Student: What surface does this antibody Fv cover on its target, the FAD assembly factor SdhE from Rhodobacterales?

Tutor: A mostly helical face that mixes hydrophobic and charged side chains, plus a loop and the C-terminal tail. The structures and binding effects here all come from computation, with nothing measured.

Student: The target sequence is MSGIPYDQLKETPGAHAGETPEHRVKRLAMRSMRRGIKEMDIILTRYADDHLEDMSADELDLYEALLGENDQDLYQWVSGQQDAPEALSELISRIANHMQSR

The starting binder is VH: QVQLQESGPGLVKPSETLSLTCTVSGYSIKSGERWGWIRQPPGKGLEWIGSILSRLLTDYNPSLKTRVTISVDTSKNQFSLKLSSVTAADTAVYYCARDALTFSGLKFVLTDLIDIWGQGTMVTVSS VL: QSALTQPPSASGSPGQSVTISCTGTSSIDISDLSISWYQQHPGKAPKLMIYEDSIRPSGVPDRFSGSKSGNTASLTVSGLQAEDEADYYCSSDIDFTIQVFGGGTKLTVL

Predicted structure:
């Protein structure tokens, strides 16, 4: 388990085989909107609505990995209360910065 | 600069549906921002009706929830209120508003603020 | 019923300070909530004066200040001027699900 890059675990062949890019974006949009805490509902909906359709496949893989994280951890990272994991740090910073303005 | 303007009938008969539209100018409605409706009966205080964050993410005042629908039409840059089965108690000035959501300064916690309000429109329910 | 309690009125003379309170009811404890304050002149829409307990948006005079201690938030208007005569409402968004307003305070400038 340890030592496998985080994004490779989320890209395992067969997880969503045959999914079109359009279906993937819709699936990730739904996962962004339905979180375990209201703060993350708001934060991730706002980011996904503005960015998800423009993400490359590699960016979608990283975003999907982020969506697999615990919501209380995500909130602590986005709010700056705790440091994000290295693999997610840049994406978390972009999500946090997106909340600063429109 | 961002402006909000309510429109709709000023007189509604009891038991009918109150329908209002808020037109946003100077800004394109983006999903992930909250847009809300607040009302004020004559001589009384402010009452939150509900808010919409995205087409599927709405929150409503529990006292009104069974009668309220809020929707957004990004192609027209508008959001709307429908309040069904109205009575004289629904007579009020109706405001549309933006509920901005951001991380506050040094605290880094999500906060809300209703920073832009429409001018308000009086709706009378005559019995 | 308002979930936040405000005095129905307050008054002060020009140049003085006045403080308006906003207290959580038995159904709501505001100590961990963010409080906003709105000013409303007759016939006009409310205007945001303070958010997150004490932050003034751009364009609001610094004679308006907010604070919160325990279950009570306060709006202080110093250097009172005639145009400060208005209704003032506190508000909070409970878990980003329900917005509540206080009953309002009519501020009179004597």
């Amino acid at each position: 388990m340890s030592g496998i890059p985080y994004d490779q675990l989320k890209e395992t062949p067969g997880a969503h085989a045959g999914e079109t890019p359009e279906h993937r974006v819709k699936r990730l949009a739904m996962r962004s909107m339905r979180r375990g805490i209201k703060e993350m509902d708001i934060i991730l909906t706002r980011y996904a609505d503005d960015h998800l359709e423009d993400m490359s496949a590699d960016e979608l893989d990283l975003y999907e990995a982020l969506l697999g994280e615990n919501d209380q951890d995500l909130y602590q990272w986005v709010s700056g209360q705790q440091d994000a994991p290295e693999a997610l740090s840049e994406l978390i910073s972009r999500i946090a910065n997106h909340m600063q303005s429109r | 600069q961002v402006q909000l303007q309510e429109s709709g009938p000023g007189l509604v008969k009891p038991s009918e549906t109150l329908s209002l539209t808020c037109t946003v100018s100077g800004y394109s409605i983006k999903s992930g921002e909250r847009w809300g409706w607040i009302r004020q009966p004559p001589g009384k205080g402010l009452e939150w009706i509900g808010s919409i964050l995205s087409r599927l993410l709405t929150d409503y005042n529990p006292s009104l929830k069974t009668r309220v629908t809020i929707s957004v039409d990004t192609s027209k840059n508008q959001f709307s209120l429908k309040l069904s089965s109205v009575t004289a108690a629904d007579t009020a000035v109706y405001y549309c508003a933006r509920d901005a959501l951001t991380f506050s300064g040094l605290k880094f916690v999500l906060t809300d603020l209703i920073d832009i309000w429409g001018q308000g429109t009086m709706v009378t329910v005559s019995s | 019923q308002s979930a936040l309690t405000q005095p129905p009125s307050a008054s002060g003379s020009p140049g003085q300070s006045v403080t308006i309170s906003c207290t959580g009811t038995s159904s709501i404890d505001i100590s961990d909530l963010s409080i906003s304050w709105y000013q409303q002149h007759p016939g006009k829409a409310p205007k945001l004066m303070i958010y997150e307990d004490s932050i003034r948006p751009s364009g609001v005079p610094d004679r308006f200040s907010g604070s919160k201690s325990g279950n009570t938030a306060s709006l202080t208007v110093s250097g009172l001027q005639a145009e400060d005569e208005a209704d003032y409402y506190c508000s909070s968004d409970i878990d980003f699900t329900i917005q509540v307003f206080g009953g309002g305070t009519k501020l009179t400038v004597l």

Tutor: Numbering runs sequentially along each chain, with no antibody scheme. HC and LC mark the binder's heavy and light chains, and unmarked residues are the target's. The baseline is the best design so far.

Student: Take HC L57H + A100E + G105L. In CDR-H2, HC Leu57 rests on Thr45, while the other two, in CDR-H3, have no steady contact. What outcome would you anticipate?

Tutor: A predicted improvement, so this becomes the baseline. HC His57 hydrogen-bonds and packs with Lys38, HC Glu100 grazes Ser101, and HC Leu105 stays free. A polar partner may suit Lys38, but no edit can be credited alone.

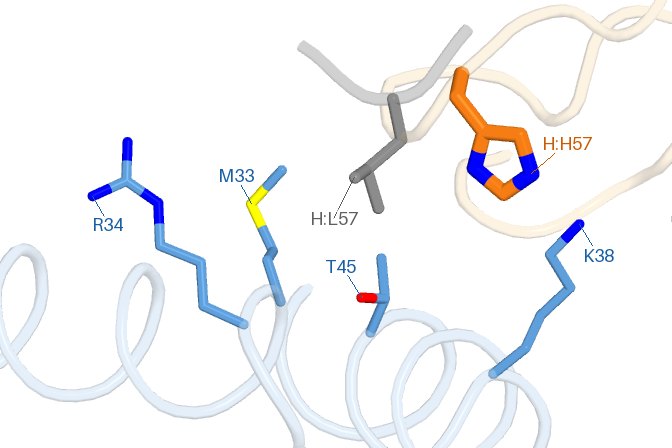
HC L57H near Lys38 and Thr45, with the old side chain gray, the new one orange and target residues blue. Each close-up shows one of several predicted models, with close polar atoms joined by dashes; the discussion ignores those that don't recur across predictions.

Student: Does HC L53M + R55W + F108Y make a better binder? HC Leu53 touches Ile42, HC Arg55 meets Met33 and salt-bridges Asp49, and HC Phe108 lies along Ser79, Gly80 and Gln81.

Tutor: No, a worse one, as modelled. HC Met53 keeps Ile42, but HC Trp55 loses steady contact and HC Tyr108 retains only a backbone hydrogen bond to Gln81. The lost charge pair and loop packing could both matter.

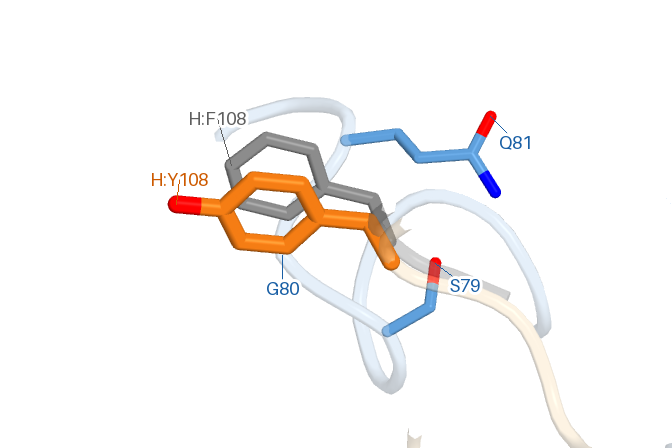
HC F108Y beside Ser79, Gly80 and Gln81.

Student: Categorise HC E100Q + L110V. HC Glu100 skims Ser101, and HC Leu110 packs against Glu39 and Ile42, its backbone bonded to Tyr75.

Tutor: Strongly affinity-reducing in the prediction, with no reliable placement on the target. Valine may be too short to reach, or the lost charge may matter.

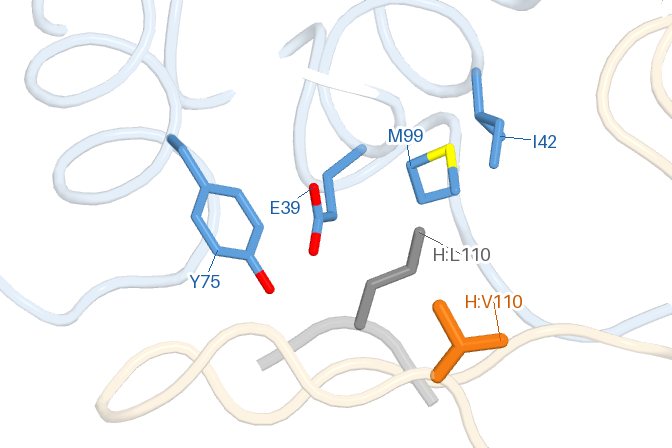
HC L110V laid onto the baseline pose, near Glu39, Ile42 and Tyr75.

Student: LC Thr97, in CDR-L3, hydrogen-bonds to Lys38. What would you expect from LC T97S?

Tutor: Essentially no predicted change, and the baseline stays. Serine's hydroxyl keeps that bond, so the methyl seems dispensable, although LC Phe96 loses its backbone bond to Lys38.

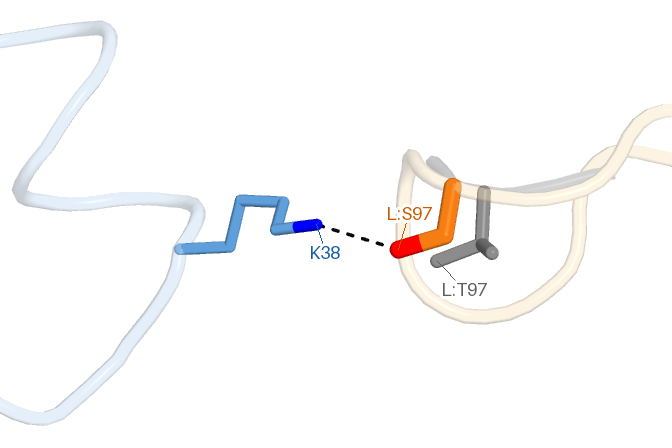
LC T97S beside Lys38.

Student: Does HC F103E + LC F96W help? HC Phe103 sits among Ile43, Val78, Ser79, Ala96 and Met99, and LC Phe96 lies against Lys38 and Glu39.

Tutor: No, it is predicted to be far worse, and no convincing complex emerges. Burying a carboxylate in that largely hydrophobic patch is probably costly, though tryptophan's bulk may contribute.

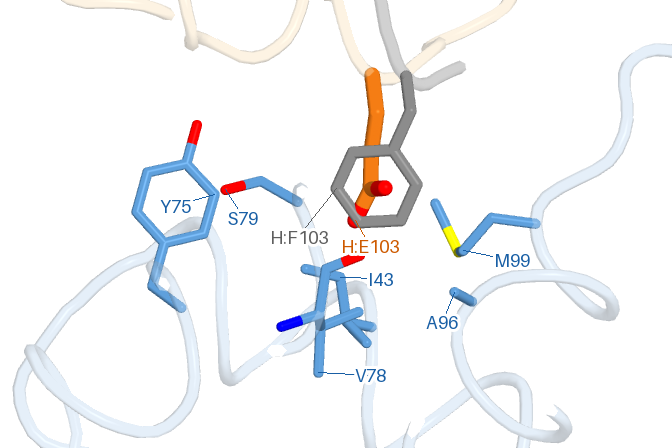
HC F103E laid onto the baseline pose, among Ile43, Val78, Ala96 and Met99.

Student: How would you class HC L56R + F108G? HC Leu56 covers Met33, Asp41, Ile42 and Thr45, and HC Phe108 packs on Gly80 and Gln81.

Tutor: Affinity-reducing, by the model. HC Arg56 only brushes Met33, and HC Gly108 scarcely reaches Ser79 and Gln81. Both give up hydrophobic packing, a likely cost.

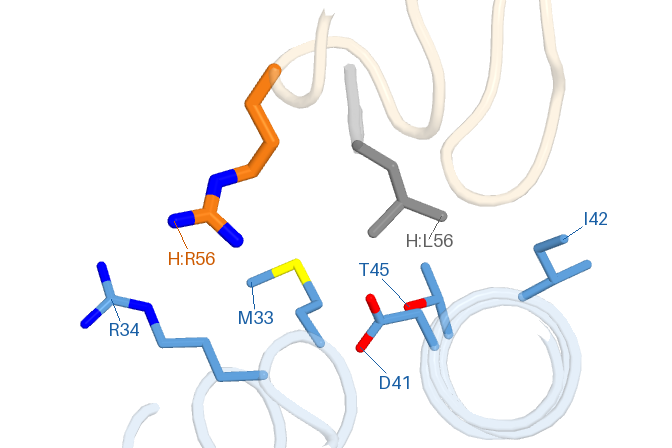
HC L56R near Met33, Asp41, Ile42 and Thr45.

Student: And if we try HC S31N + T102V? In CDR-H1, HC Ser31 hydrogen-bonds and packs with Asp49, while HC Thr102 lightly touches Met99 and Gln100.

Tutor: A predicted decline. HC Asn31 keeps Asp49 and adds a backbone bond to Arg102, but HC Val102 has no steady partner. The salt bridge from HC Arg55 to Asp49 also goes, which may be part of the cost.

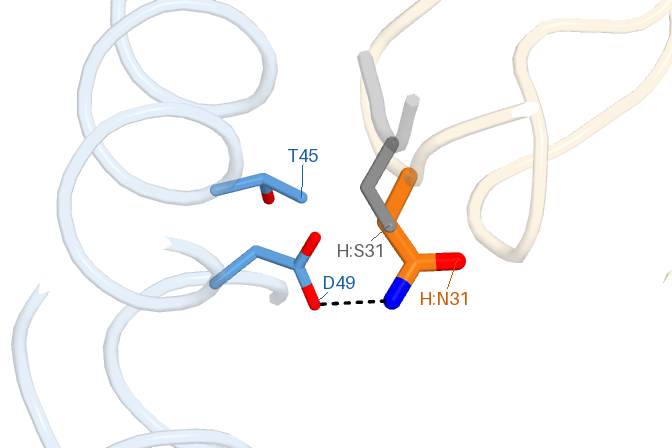
HC S31N near Thr45 and Asp49.

Student: Is HC S31I + G32I + LC F96S a better binder? HC Ser31 bonds to Asp49, while the backbones of HC Gly32 and LC Phe96 bond to Arg46 and Lys38 respectively.

Tutor: No, far worse as computed, with no dependable pose. The isoleucines may crowd the helix, and the edits also remove a hydroxyl by Asp49 and a ring by Glu39.

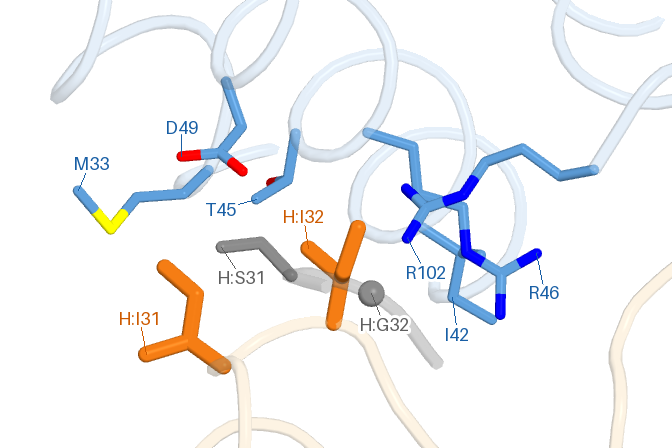
HC G32I and S31I near Thr45, Arg46 and Asp49.

Student: Categorise HC K30Y, where the lysine has no steady target contact.

Tutor: Predicted to be affinity-reducing. HC Tyr30 just reaches Asp49, the pose shifts, and HC Ser31 and HC Gly32 lose contacts with Asp49 and Arg46. The ring may disturb how CDR-H1 sits.

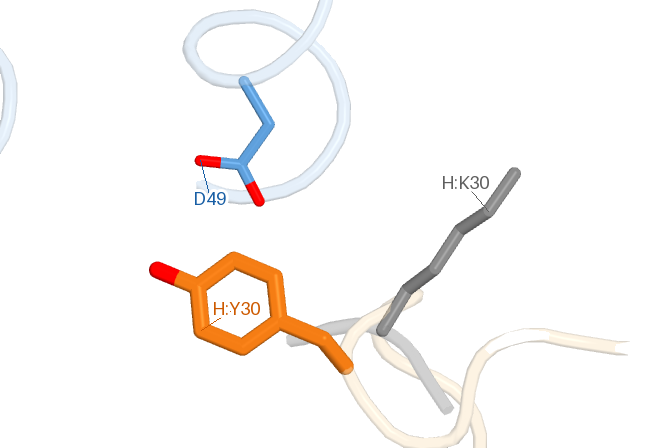
HC K30Y near Asp49, with the old binder laid onto the new pose.

Student: What do you anticipate for HC F103L? That ring contacts Ile43, Val78, Ser79, Ala96 and Met99.

Tutor: A modelled improvement, and the new baseline. HC Leu103 gives up Ile43, keeps the others and gains a backbone hydrogen bond to Gln100. A smaller hydrophobic side chain may let the loop settle better.

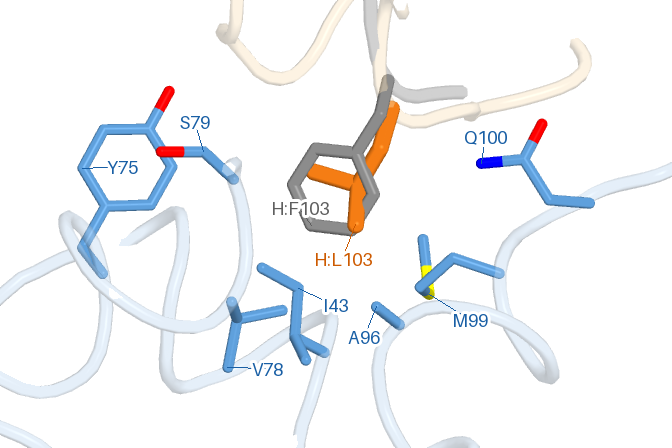
HC F103L near Ile43, Val78, Ala96, Met99 and Gln100.

Student: HC Leu53 leans on Ile42. Does HC L53F improve binding?

Tutor: No, it's predicted to be about the same, so leucine stays. The ring adds Thr45, but HC Leu56 loses Met33 and the light chain loses hydrogen bonds to Lys38, perhaps cancelling the gain.

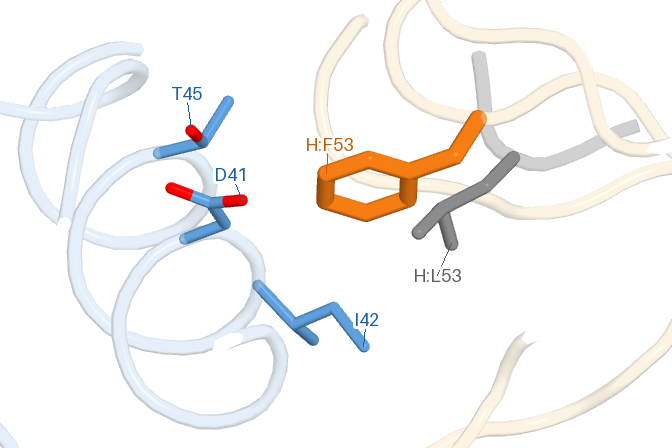
HC L53F near Asp41, Ile42 and Thr45.

Student: Where does HC G32R + LC F96Y fall? HC Gly32 now grazes Ile42, Thr45 and Arg46, and LC Phe96 touches Glu39, its backbone bonded to Lys38.

Tutor: Strongly affinity-reducing, as computed. HC Arg32 gains a salt bridge to Asp50 and a backbone bond to Arg46, while LC Tyr96 keeps Glu39 but loses Lys38, and HC Ser31 slips off Asp49. These contacts don't explain so large a drop.

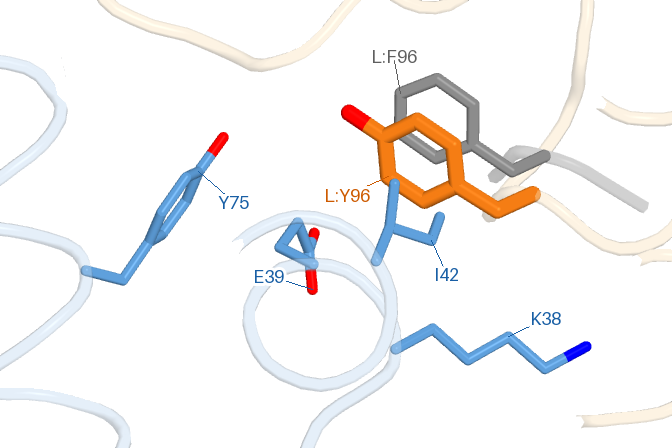
LC F96Y near Lys38, Glu39 and Ile42.

Student: What would HC L103S do? The leucine packs with Val78, Ser79, Ala96 and Met99.

Tutor: It brings a large predicted decline, with no trustworthy docking. This edit stands alone, and a small polar side chain probably leaves the hydrophobic patch unfilled.

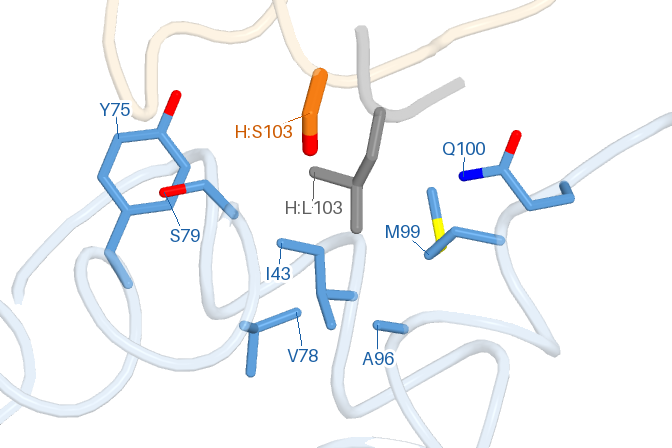
HC L103S laid onto the baseline pose, near Val78, Ala96 and Met99.

Student: Does HC S31N alone make a better binder? In this baseline the serine simply packs against Asp49.

Tutor: No, it's no different in the model, despite adding a hydrogen bond to Asp49, so serine stays. That points to HC T102V in the earlier pair's decline, though the baseline has since changed.

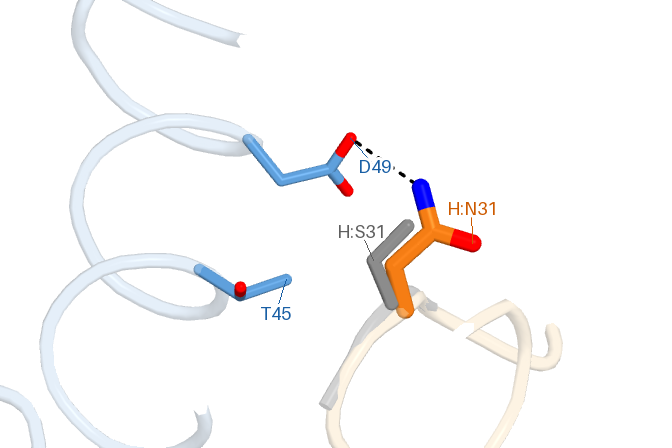
HC S31N beside Thr45 and Asp49.

Student: Categorise LC T97S on this baseline, where the threonine still bonds to Lys38.

Tutor: Affinity-neutral by prediction, and not kept. The bond survives, though HC Asp59 loses its salt bridge to Lys38. Either hydroxyl seems to serve.

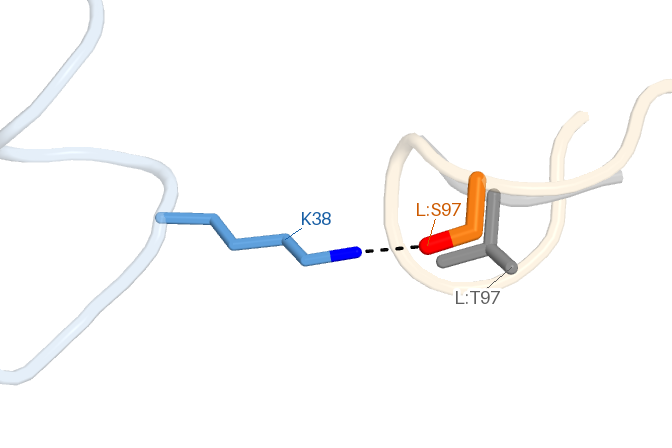
LC T97S next to Lys38.

Student: What would you expect from HC G32A + L101F? HC Gly32 barely meets the helix, and HC Leu101 touches Ile42, its backbone bonded to Arg46.

Tutor: A predicted improvement, making this the baseline. HC Ala32 packs on Thr45 and takes up a backbone bond to Arg46, while HC Phe101 lies against Ile42 and Arg46. A methyl may fill a small gap and a ring may suit arginine's flat face, but neither edit is isolated.

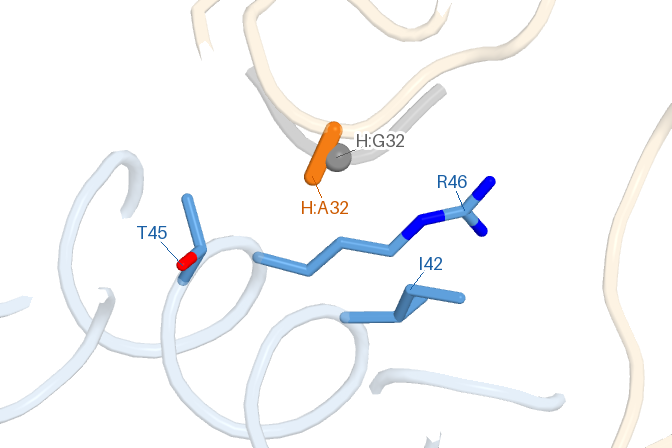
HC G32A near Ile42, Thr45 and Arg46.

Student: HC Lys30 now packs against Arg102, despite their like charges. Does HC K30Y help here?

Tutor: No, it is modelled as far worse. HC Tyr30 leaves Arg102 and hardly touches Asp49. HC Ser31 loses its backbone bond to Arg102 and HC Phe101 its packing on Arg46, although other bonds to Arg46 form. Again, tyrosine seems to unsettle its neighbours.

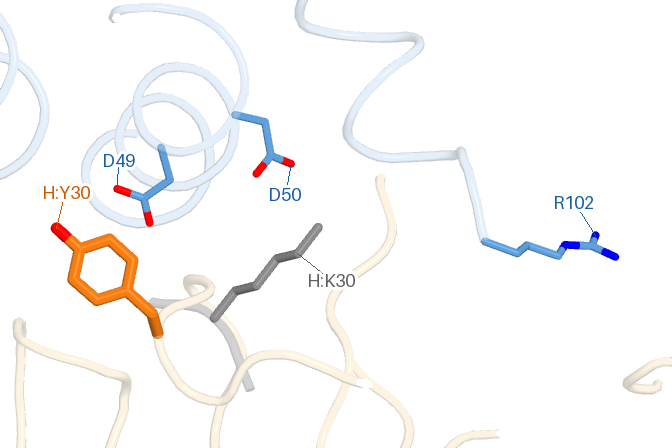
HC K30Y near Asp49, Asp50 and Arg102.

Student: How would you class HC S31R + L53F? HC Ser31 bonds to Asp49 and, through its backbone, Arg102, and HC Leu53 touches Ile42.

Tutor: Affinity-reducing in the prediction. HC Arg31 salt-bridges Asp49 and reaches Met33, and HC Phe53 adds Thr45, but HC Arg55 and HC Leu56 lose Met33 and HC Lys30 loses Arg102. Since HC L53F was neutral on an earlier baseline, crowding by the arginine is the likelier cause.

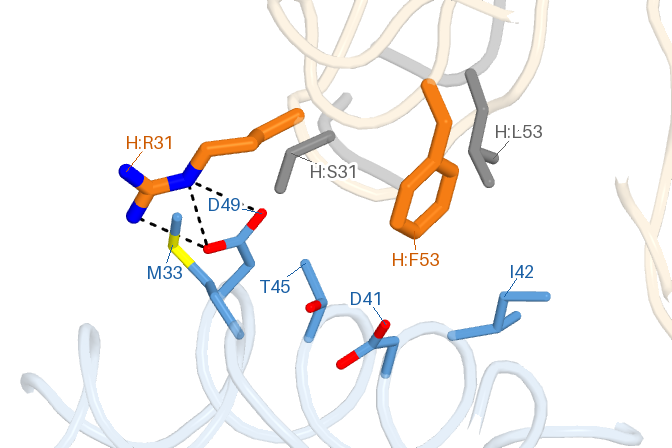
HC S31R and L53F near Met33, Ile42, Thr45 and Asp49.

Student: Which design comes out best overall?

Tutor: The one carrying HC G32A + L57H + A100E + L101F + F103L + G105L. It is predicted to bind far better than the start, with moderate confidence in the interface. Its sequence is VH: QVQLQESGPGLVKPSETLSLTCTVSGYSIKSAERWGWIRQPPGKGLEWIGSILSRLHTDYNPSLKTRVTISVDTSKNQFSLKLSSVTAADTAVYYCARDEFTLSLLKFVLTDLIDIWGQGTMVTVSS VL: QSALTQPPSASGSPGQSVTISCTGTSSIDISDLSISWYQQHPGKAPKLMIYEDSIRPSGVPDRFSGSKSGNTASLTVSGLQAEDEADYYCSSDIDFTIQVFGGGTKLTVL

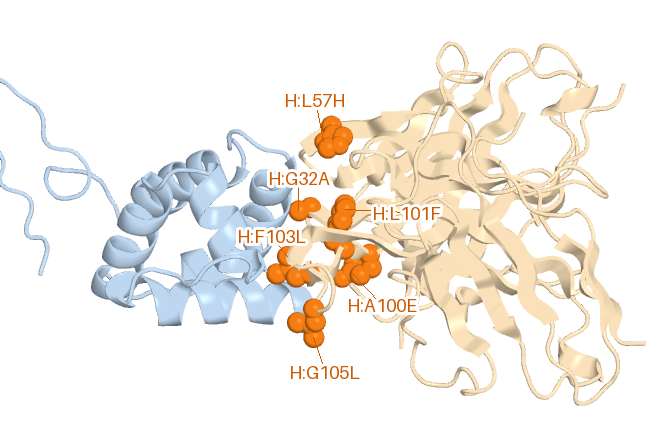
The final complex, with the target pale blue, the binder pale orange and side chains that differ from the start as orange spheres.

Student: So what does this target want from a binder?

Tutor: The predictions favor a hydrophobic side chain at HC 103, against Ala96 and Met99, with leucine ahead of phenylalanine and serine far behind. The best design also covers Ile42 with HC Leu53, HC Leu56, HC Phe101 and HC Leu110, and fits a small HC Ala32 against Thr45. HC Phe108 lies on Ser79 and Gly80, and LC Phe96 on Glu39. Around these, HC Arg55 pairs with Asp49, HC Glu100 with Arg46 and HC Glu33 with Arg102, though those pairs are never tested alone.

Small polar side chains appear to suit HC 31 and LC 97. The predictions disfavor tyrosine at HC 30 and, less certainly because the edits come in groups, bulk at HC 31 or HC 32 and replacing HC Leu56, HC Phe108, HC Leu110 or LC Phe96. They favor a new salt bridge less than one might expect, since variants that gain one can still fall behind.